A lone tryptophan, in the company of arginine, glutamate and histidine side chains, marks a mostly helical site on our target, a bacterial carboxymuconolactone decarboxylase family protein. Facing it is an 89-residue minibinder. Every structure and binding effect here comes from computational prediction, not measurement.

Target sequence: MYQSEFCDVSYNEELNIAFVKWKQFCRGDAYRNPLRYALEIMAHSAGCNYCADTRQGFENEDADTEWVFNTFLPQAAKTTCRKIFFIIDADNALKDELEGQAAEMGKLFEVHYCFGLEEVKQILGH

Starting binder: GLSPFAELFGGDGFFLDRFREALAEAHGISPDEVEFTEEDSAIFDALQDAGLDYLEDPSLEQIFLDAMELAAAGASEEEIAEALREALQ

This is the structural model for those sequences.
Amino acid sequence: MYQSEFCDVSYNEELNIAFVKWKQFCRGDAYRNPLRYALEIMAHSAGCNYCADTRQGFENEDADTEWVFNTFLPQAAKTTCRKIFFIIDADNALKDELEGQAAEMGKLFEVHYCFGLEEVKQILGH
Amino acid sequence: GLSPFAELFGGDGFFLDRFREALAEAHGISPDEVEFTEEDSAIFDALQDAGLDYLEDPSLEQIFLDAMELAAAGASEEEIAEALREALQ
């Protein structure tokens, strides 16, 4: 689907999710373009949800965080996406950052923190 | 089944890739060499946002393709918005 040194984006047909796997720090369009691809996947497939694998993730620059809340999330809400999954490590410091953002995301989406795709699969009823 | 959005943007491709290709052609470079300016990014996000509002009306596809060509030719976000508004009347 889409691959760079920073991120892989794919459609998981079995789970009907747009799957974004972060590999290393990036900013600007290197960060935003994967999410633009994920939006098209969610718009393309009825019932498609969103999953980000953040186990190799990073803290975002403020401008990218603002873009997520001002552009990405409102656009995702126009698709049939209803659930957002974050794959995290149990001791990952990013968990606290993601949980700090969860209240705003929770206004639009059902947000889940998972330790792998098996847990995502269980929540989706697979 | 495919969403109406897929038909609006031409089926098999990504709208982002079509936008990159249009910029590449306008600048005489390969798509791999395209770097979005801040204006390019804002224009793409506005076009994608508008396309999402019209997912259920495939008759509007040509209007969005025309807007993409204006963006590739260097039109401002305001010029593109005016073109969309005029075409939707």

At the outset, binder Phe14, Leu16 and Asp17 lie against the target helix bearing Tyr37 and Glu40. The binder's third helix brings Phe44 and Asp45 to target Arg36, and Asp49 and Asp53 to target Lys78. Each round modifies the incumbent, meaning the best design so far.

## Round 1: F15L

Binding under F15L is predicted to be preserved. This second-helix residue hydrogen-bonds to target Glu40 through its backbone, which leucine does too, probably explaining the tolerance. Binder Asp17 loses its contacts with target Tyr37 at no evident cost. The starting design remains the incumbent.

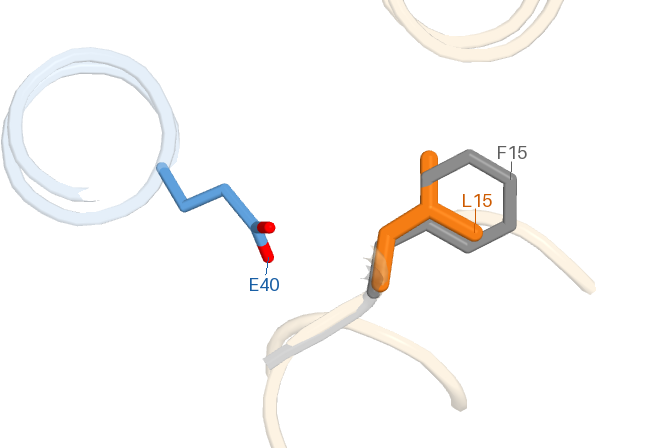
F15L beside target Glu40, with the old side chain gray, the new one orange and target residues blue. Dashes in these pictures mark polar contacts in a single prediction; a bond that most other predictions lack is treated as absent in the text.

## Round 2: F36M

The F36M binder is predicted to be on par with the incumbent. The loop phenylalanine rests against target Asp29, whereas methionine only grazes Asp29, Asn33 and Arg36. The ring seems dispensable, but the swap is not kept.

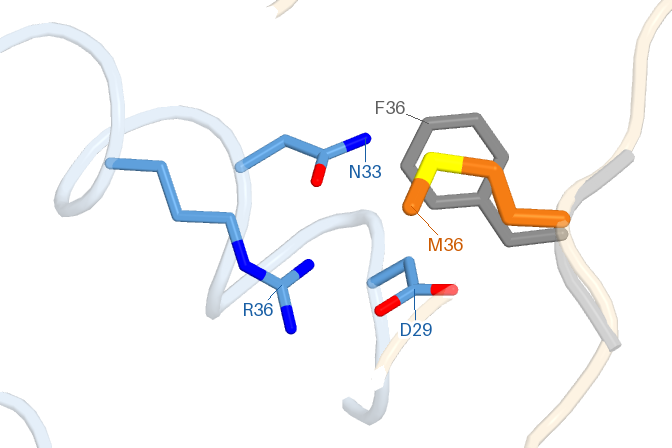
F36M with target Asp29, Asn33 and Arg36.

## Round 3: D45S

D45S versus the incumbent: a large predicted binding advantage to the incumbent. Binder Asp45 forms a salt bridge with target Arg36, hydrogen-bonds to Trp67 and sits against Thr71. Serine retains only the backbone hydrogen bond to target Gln75, presumably lacking the charge and reach for the rest.

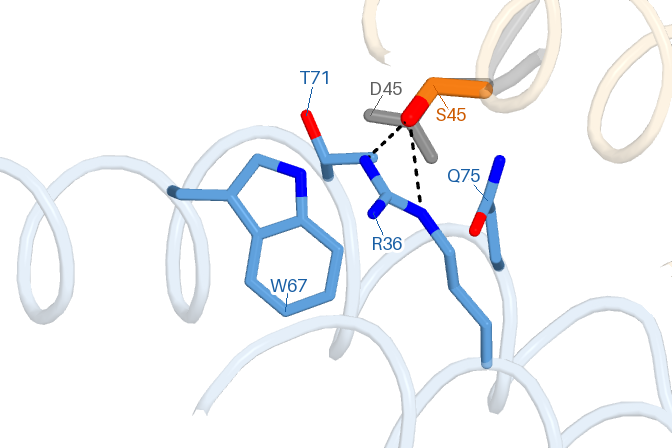
D45S with target Arg36, Trp67, Thr71 and Gln75.

## Round 4: F36Y/F44L/L52V

For F36Y/F44L/L52V, predicted affinity declines sharply. In the incumbent, Phe36 meets target Asp29, Phe44 covers target Arg36, and Leu52 lies against target Gln75 and Lys78. The variant cannot be placed reliably. Smaller side chains on the third helix may weaken packing, but no single swap can be blamed.

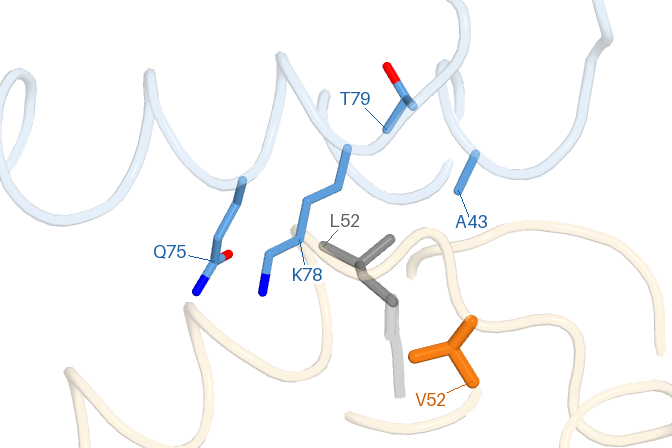
L52V, laid onto the earlier design's pose, with target Ala43, Gln75, Lys78 and Thr79.

## Round 5: F5L/F44Y/D49S

Binding under F5L/F44Y/D49S is predicted to be impaired. Binder Tyr44 stays on target Arg36 and adds a hydrogen bond to Glu40. However, binder Leu5 lets go of target Glu40 and Ala43, and binder Ser49 gives up the salt bridge to target Lys78. Those losses may outweigh the new bond, though the effects cannot be separated.

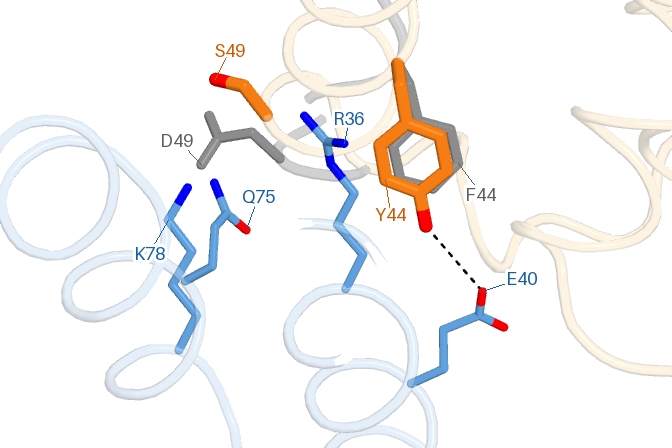
F44Y and D49S with target Arg36, Glu40, Gln75 and Lys78.

## Round 6: D17K

The D17K binder is expected to be far looser than the incumbent. Asp17, in the binder's second helix, leans on target Tyr37 and hydrogen-bonds to it; with lysine, no dependable complex emerges. Round 1 loses those contacts harmlessly, so lysine's length or reversed charge is the likelier problem.

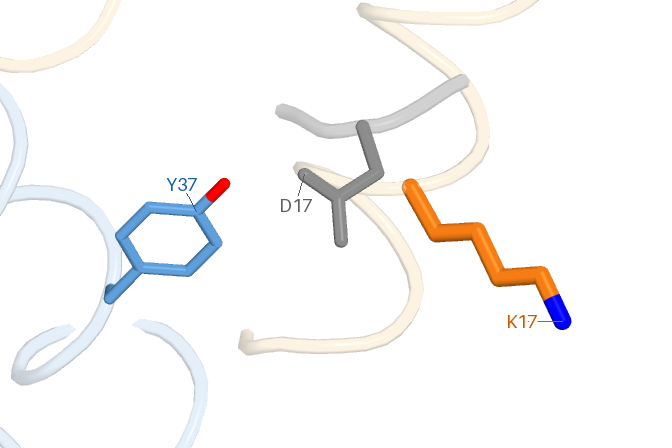
D17K, laid onto the earlier design's pose, beside target Tyr37.

## Round 7: F44R

F44R against the incumbent: modelled binding heavily favors the incumbent. The variant's placement is uncertain, but the swap replaces a ring lying on target Arg36 with another positive charge. Repulsion and lost packing are both plausible.

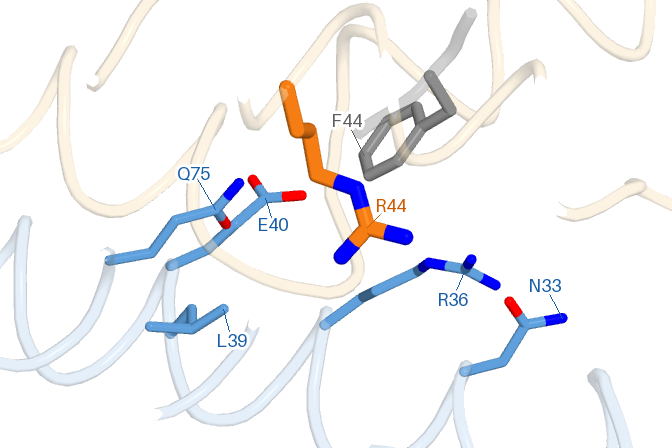
F44R, laid onto the earlier design's pose, near target Arg36, Leu39 and Glu40.

## Round 8: Q48E

For Q48E, computed affinity falls steeply. Gln48, on the binder's third helix, only brushes target Arg36, Leu39, Glu40 and Gln75, and the variant has no trustworthy docking arrangement. Since glutamate is about the same size, its negative charge near target Glu40 is the natural suspect.

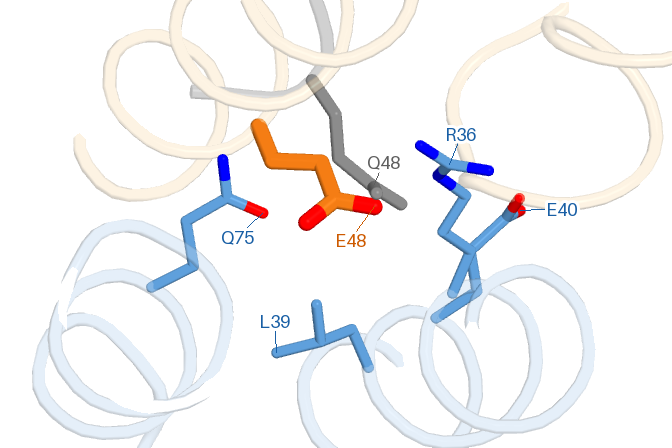
Q48E, laid onto the earlier design's pose, with target Arg36, Leu39, Glu40 and Gln75.

## Round 9: G51Y

Binding under G51Y is predicted to be greatly improved. Glycine at this third-helix position makes no lasting contact, while tyrosine both packs against target His44 and hydrogen-bonds to it. A ring with a hydroxyl suits histidine, which is itself aromatic and polar, and replacing glycine may also steady the helix. Elsewhere, binder Phe5 gains packing against target Ile41, His44 and Ser45. This variant becomes the incumbent.

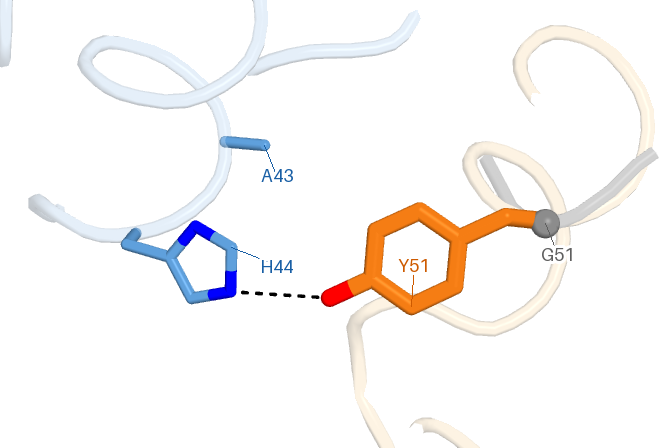
G51Y with target Ala43 and His44.

## Round 10: F5N

The F5N binder is modelled as roughly level with the new incumbent. Phe5, in the first helix, contacts target Tyr11, Ile41, His44 and Ser45, a patch that asparagine merely skims. That packing apparently adds little in this setting. The incumbent stays.

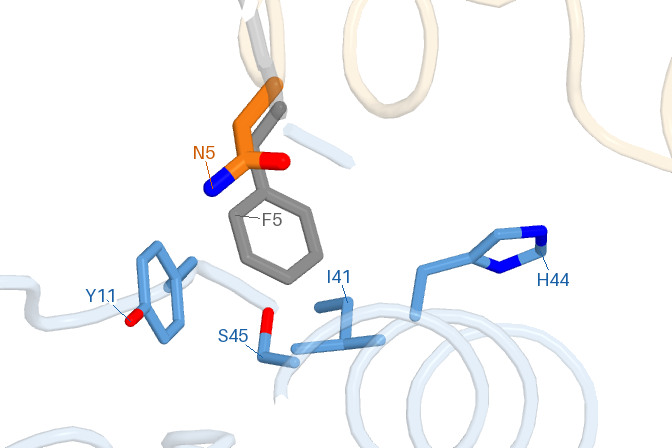
F5N with target Tyr11, Ile41, His44 and Ser45.

## Round 11: D45P

D45P versus the incumbent: in predicted binding, the incumbent leads by a wide margin. Proline removes the carboxylate that engages target Arg36 and Trp67, and it may also distort the binder's third helix. With no reliable complex, the two explanations cannot be told apart.

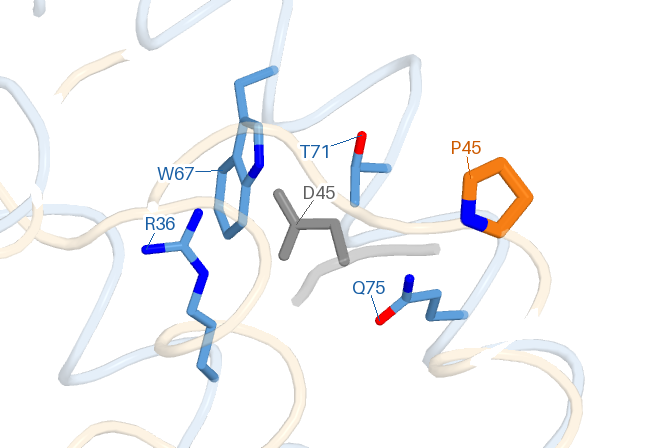
D45P, laid onto the earlier design's pose, with target Arg36, Trp67, Thr71 and Gln75.

## Round 12: R20Q/F44M/D45R

For R20Q/F44M/D45R, predicted affinity drops sharply. Binder Arg20 makes only glancing contact with target Asn33, but binder Phe44 and Asp45 both engage target Arg36. The variant finds no convincing placement. Reversing the charge at position 45 is a reasonable suspect, although the other swaps may contribute.

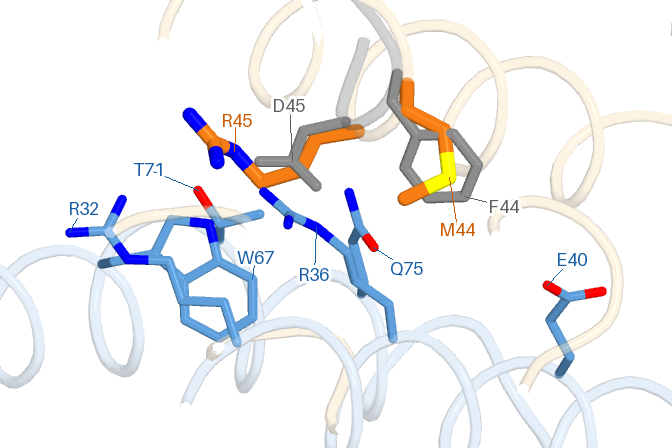
D45R and F44M, laid onto the earlier design's pose, near target Arg32, Arg36, Glu40 and Trp67.

## Round 13: F9H/F44N/D53Y

Binding under F9H/F44N/D53Y is predicted to be severely impaired. On the binder, position 9 loses its packing against target Ile41, Asn44 scarcely reaches target Arg36, and Tyr53 forfeits a salt bridge to target Lys78. Both nonpolar and charged contacts disappear, and their shares of the damage are unknown.

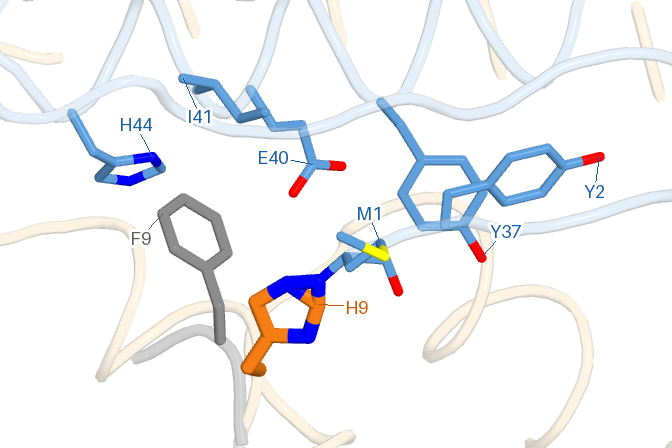
F9H near target Tyr37, Glu40, Ile41 and His44.

## Round 14: L8R/F14E/D49Q

The L8R/F14E/D49Q binder is predicted to be much looser than the incumbent. Beforehand, binder Leu8 touches target His44, the loop residue Phe14 spreads over target Tyr37, Glu40 and Ile41, and binder Asp49 pairs with target Lys78. The new arrangement is too uncertain to read, but charging nonpolar positions and neutralizing a salt bridge could each hurt.

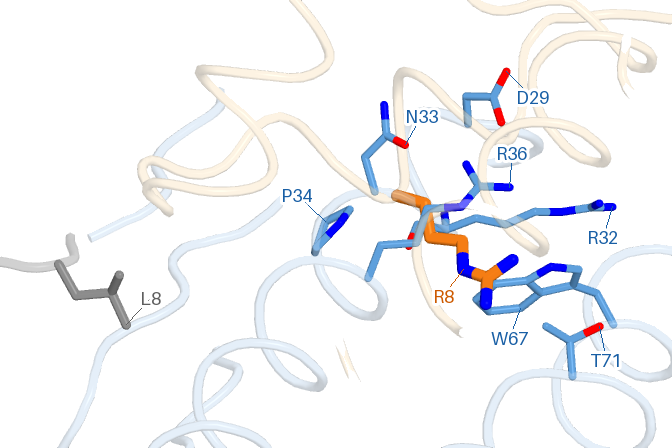
L8R, laid onto the earlier design's pose, with target residues including Asp29, Asn33, Arg36 and Trp67.

## Round 15: F14D/L16F/S41Q

F14D/L16F/S41Q against the incumbent: a large advantage to the incumbent in computed binding. Binder Phe16 contacts target Tyr2 and Asn33 but lacks leucine's backbone bond to target Glu40. Binder Gln41 keeps the hydrogen bond to target Asp29 and adds packing, while binder Asp14 abandons target Tyr37 and Ile41. Both variants with an acid at position 14 fare badly, suggesting that the ring matters, though neither isolates it.

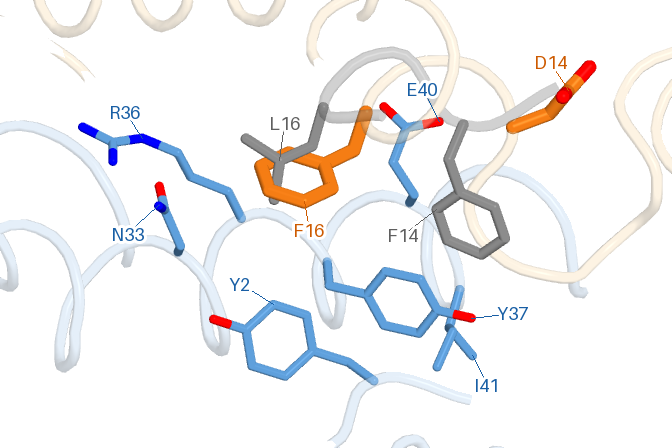
L16F and F14D with target Tyr2, Asn33, Tyr37, Glu40 and Ile41.

## Round 16: S3R

For S3R, predicted affinity holds steady. This first-helix position trades a faint contact with target Glu13 for another with target His44. It seems peripheral, and the swap is not carried forward.

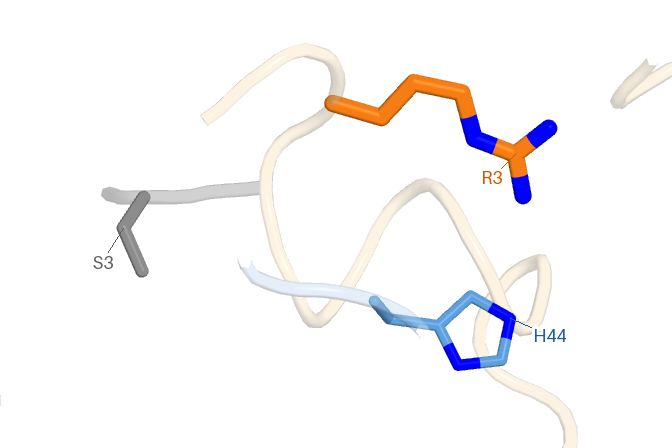
S3R beside target His44, with the old binder laid onto the new pose.

## Round 17: R20I/F44Y/Q48F

Binding under R20I/F44Y/Q48F is predicted to be improved. Binder Phe48 settles against target Leu39 and Glu40, which glutamine only brushes. Binder Tyr44 keeps a ring on target Arg36, and binder Ile20 remains marginal. Elsewhere, binder Leu55 reaches target His44 as binder Phe5 loses packing.

A ring at position 48 plausibly suits the leucine and the carbon stem of the glutamate, but no variant tests it alone. All three swaps enter the incumbent.

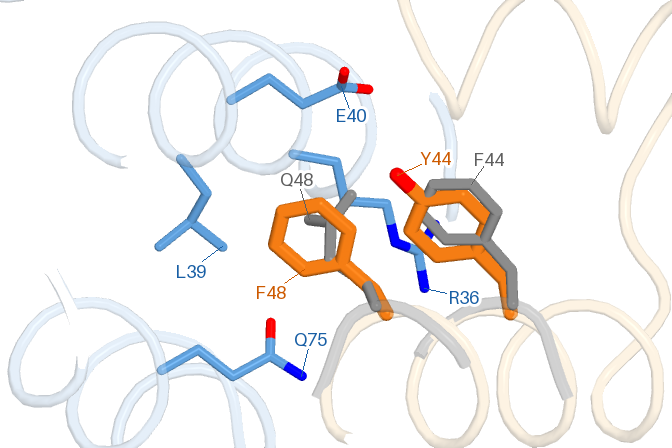
Q48F and F44Y with target Arg36, Leu39, Glu40 and Gln75.

## Round 18: D12P

The D12P binder is expected to be looser than the incumbent. Asp12, in a binder loop, has no stable target contact, whereas proline packs against target Tyr37 and Ile41 and makes a backbone hydrogen bond to Tyr37. The binder's N-terminus also gains contacts. However, binder Phe14 comes off target Tyr37 and Glu40, so the new contacts may displace more valuable ones. The swap is dropped.

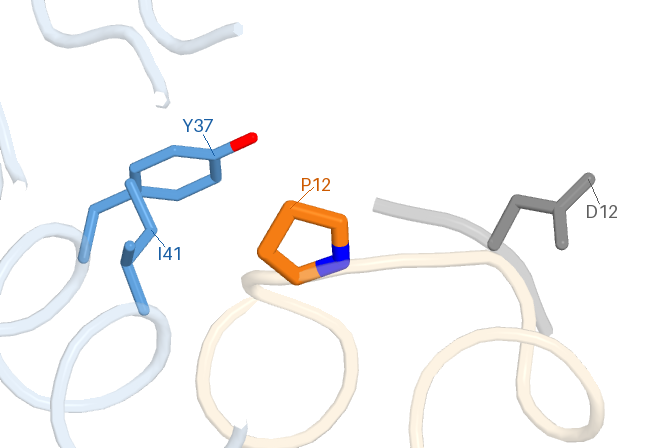
D12P with target Tyr37 and Ile41, with the old binder laid onto the new pose.

## The final design

The best design is the round 17 variant, R20I/F44Y/Q48F/G51Y relative to the start. It is predicted to bind far better than the starting binder, and its interface is modelled with confidence.

Final binder: GLSPFAELFGGDGFFLDRFIEALAEAHGISPDEVEFTEEDSAIYDALFDAYLDYLEDPSLEQIFLDAMELAAAGASEEEIAEALREALQ

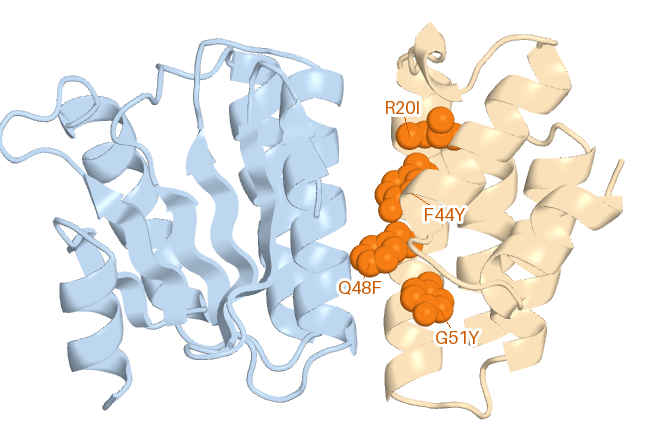
The final complex, with the target pale blue, the binder pale orange and side chains that differ from the start as orange spheres.

The predictions favor a binder whose third helix combines acids with aromatic rings. Asp45 has the clearest support among the acids, engaging target Arg36 and Trp67, while binder Asp49 and Asp53 pair with target Lys78. Among the rings, tyrosine at 51 against target His44 gives a large predicted gain on its own. Phenylalanine or tyrosine suits position 44 over target Arg36, and phenylalanine probably helps at 48 beside target Leu39.

Away from that helix, the models favor keeping binder Asp17 and, less directly, Phe14 against target Tyr37, along with the backbone bonds from positions 15 and 16 to target Glu40. Binder positions 3, 5, 15 and 36 tolerate the single swaps tried. The changes to avoid are a positive charge at 17 or 44, an acid at 48, the loss of Asp45, and probably anything that pulls Phe14 off the target.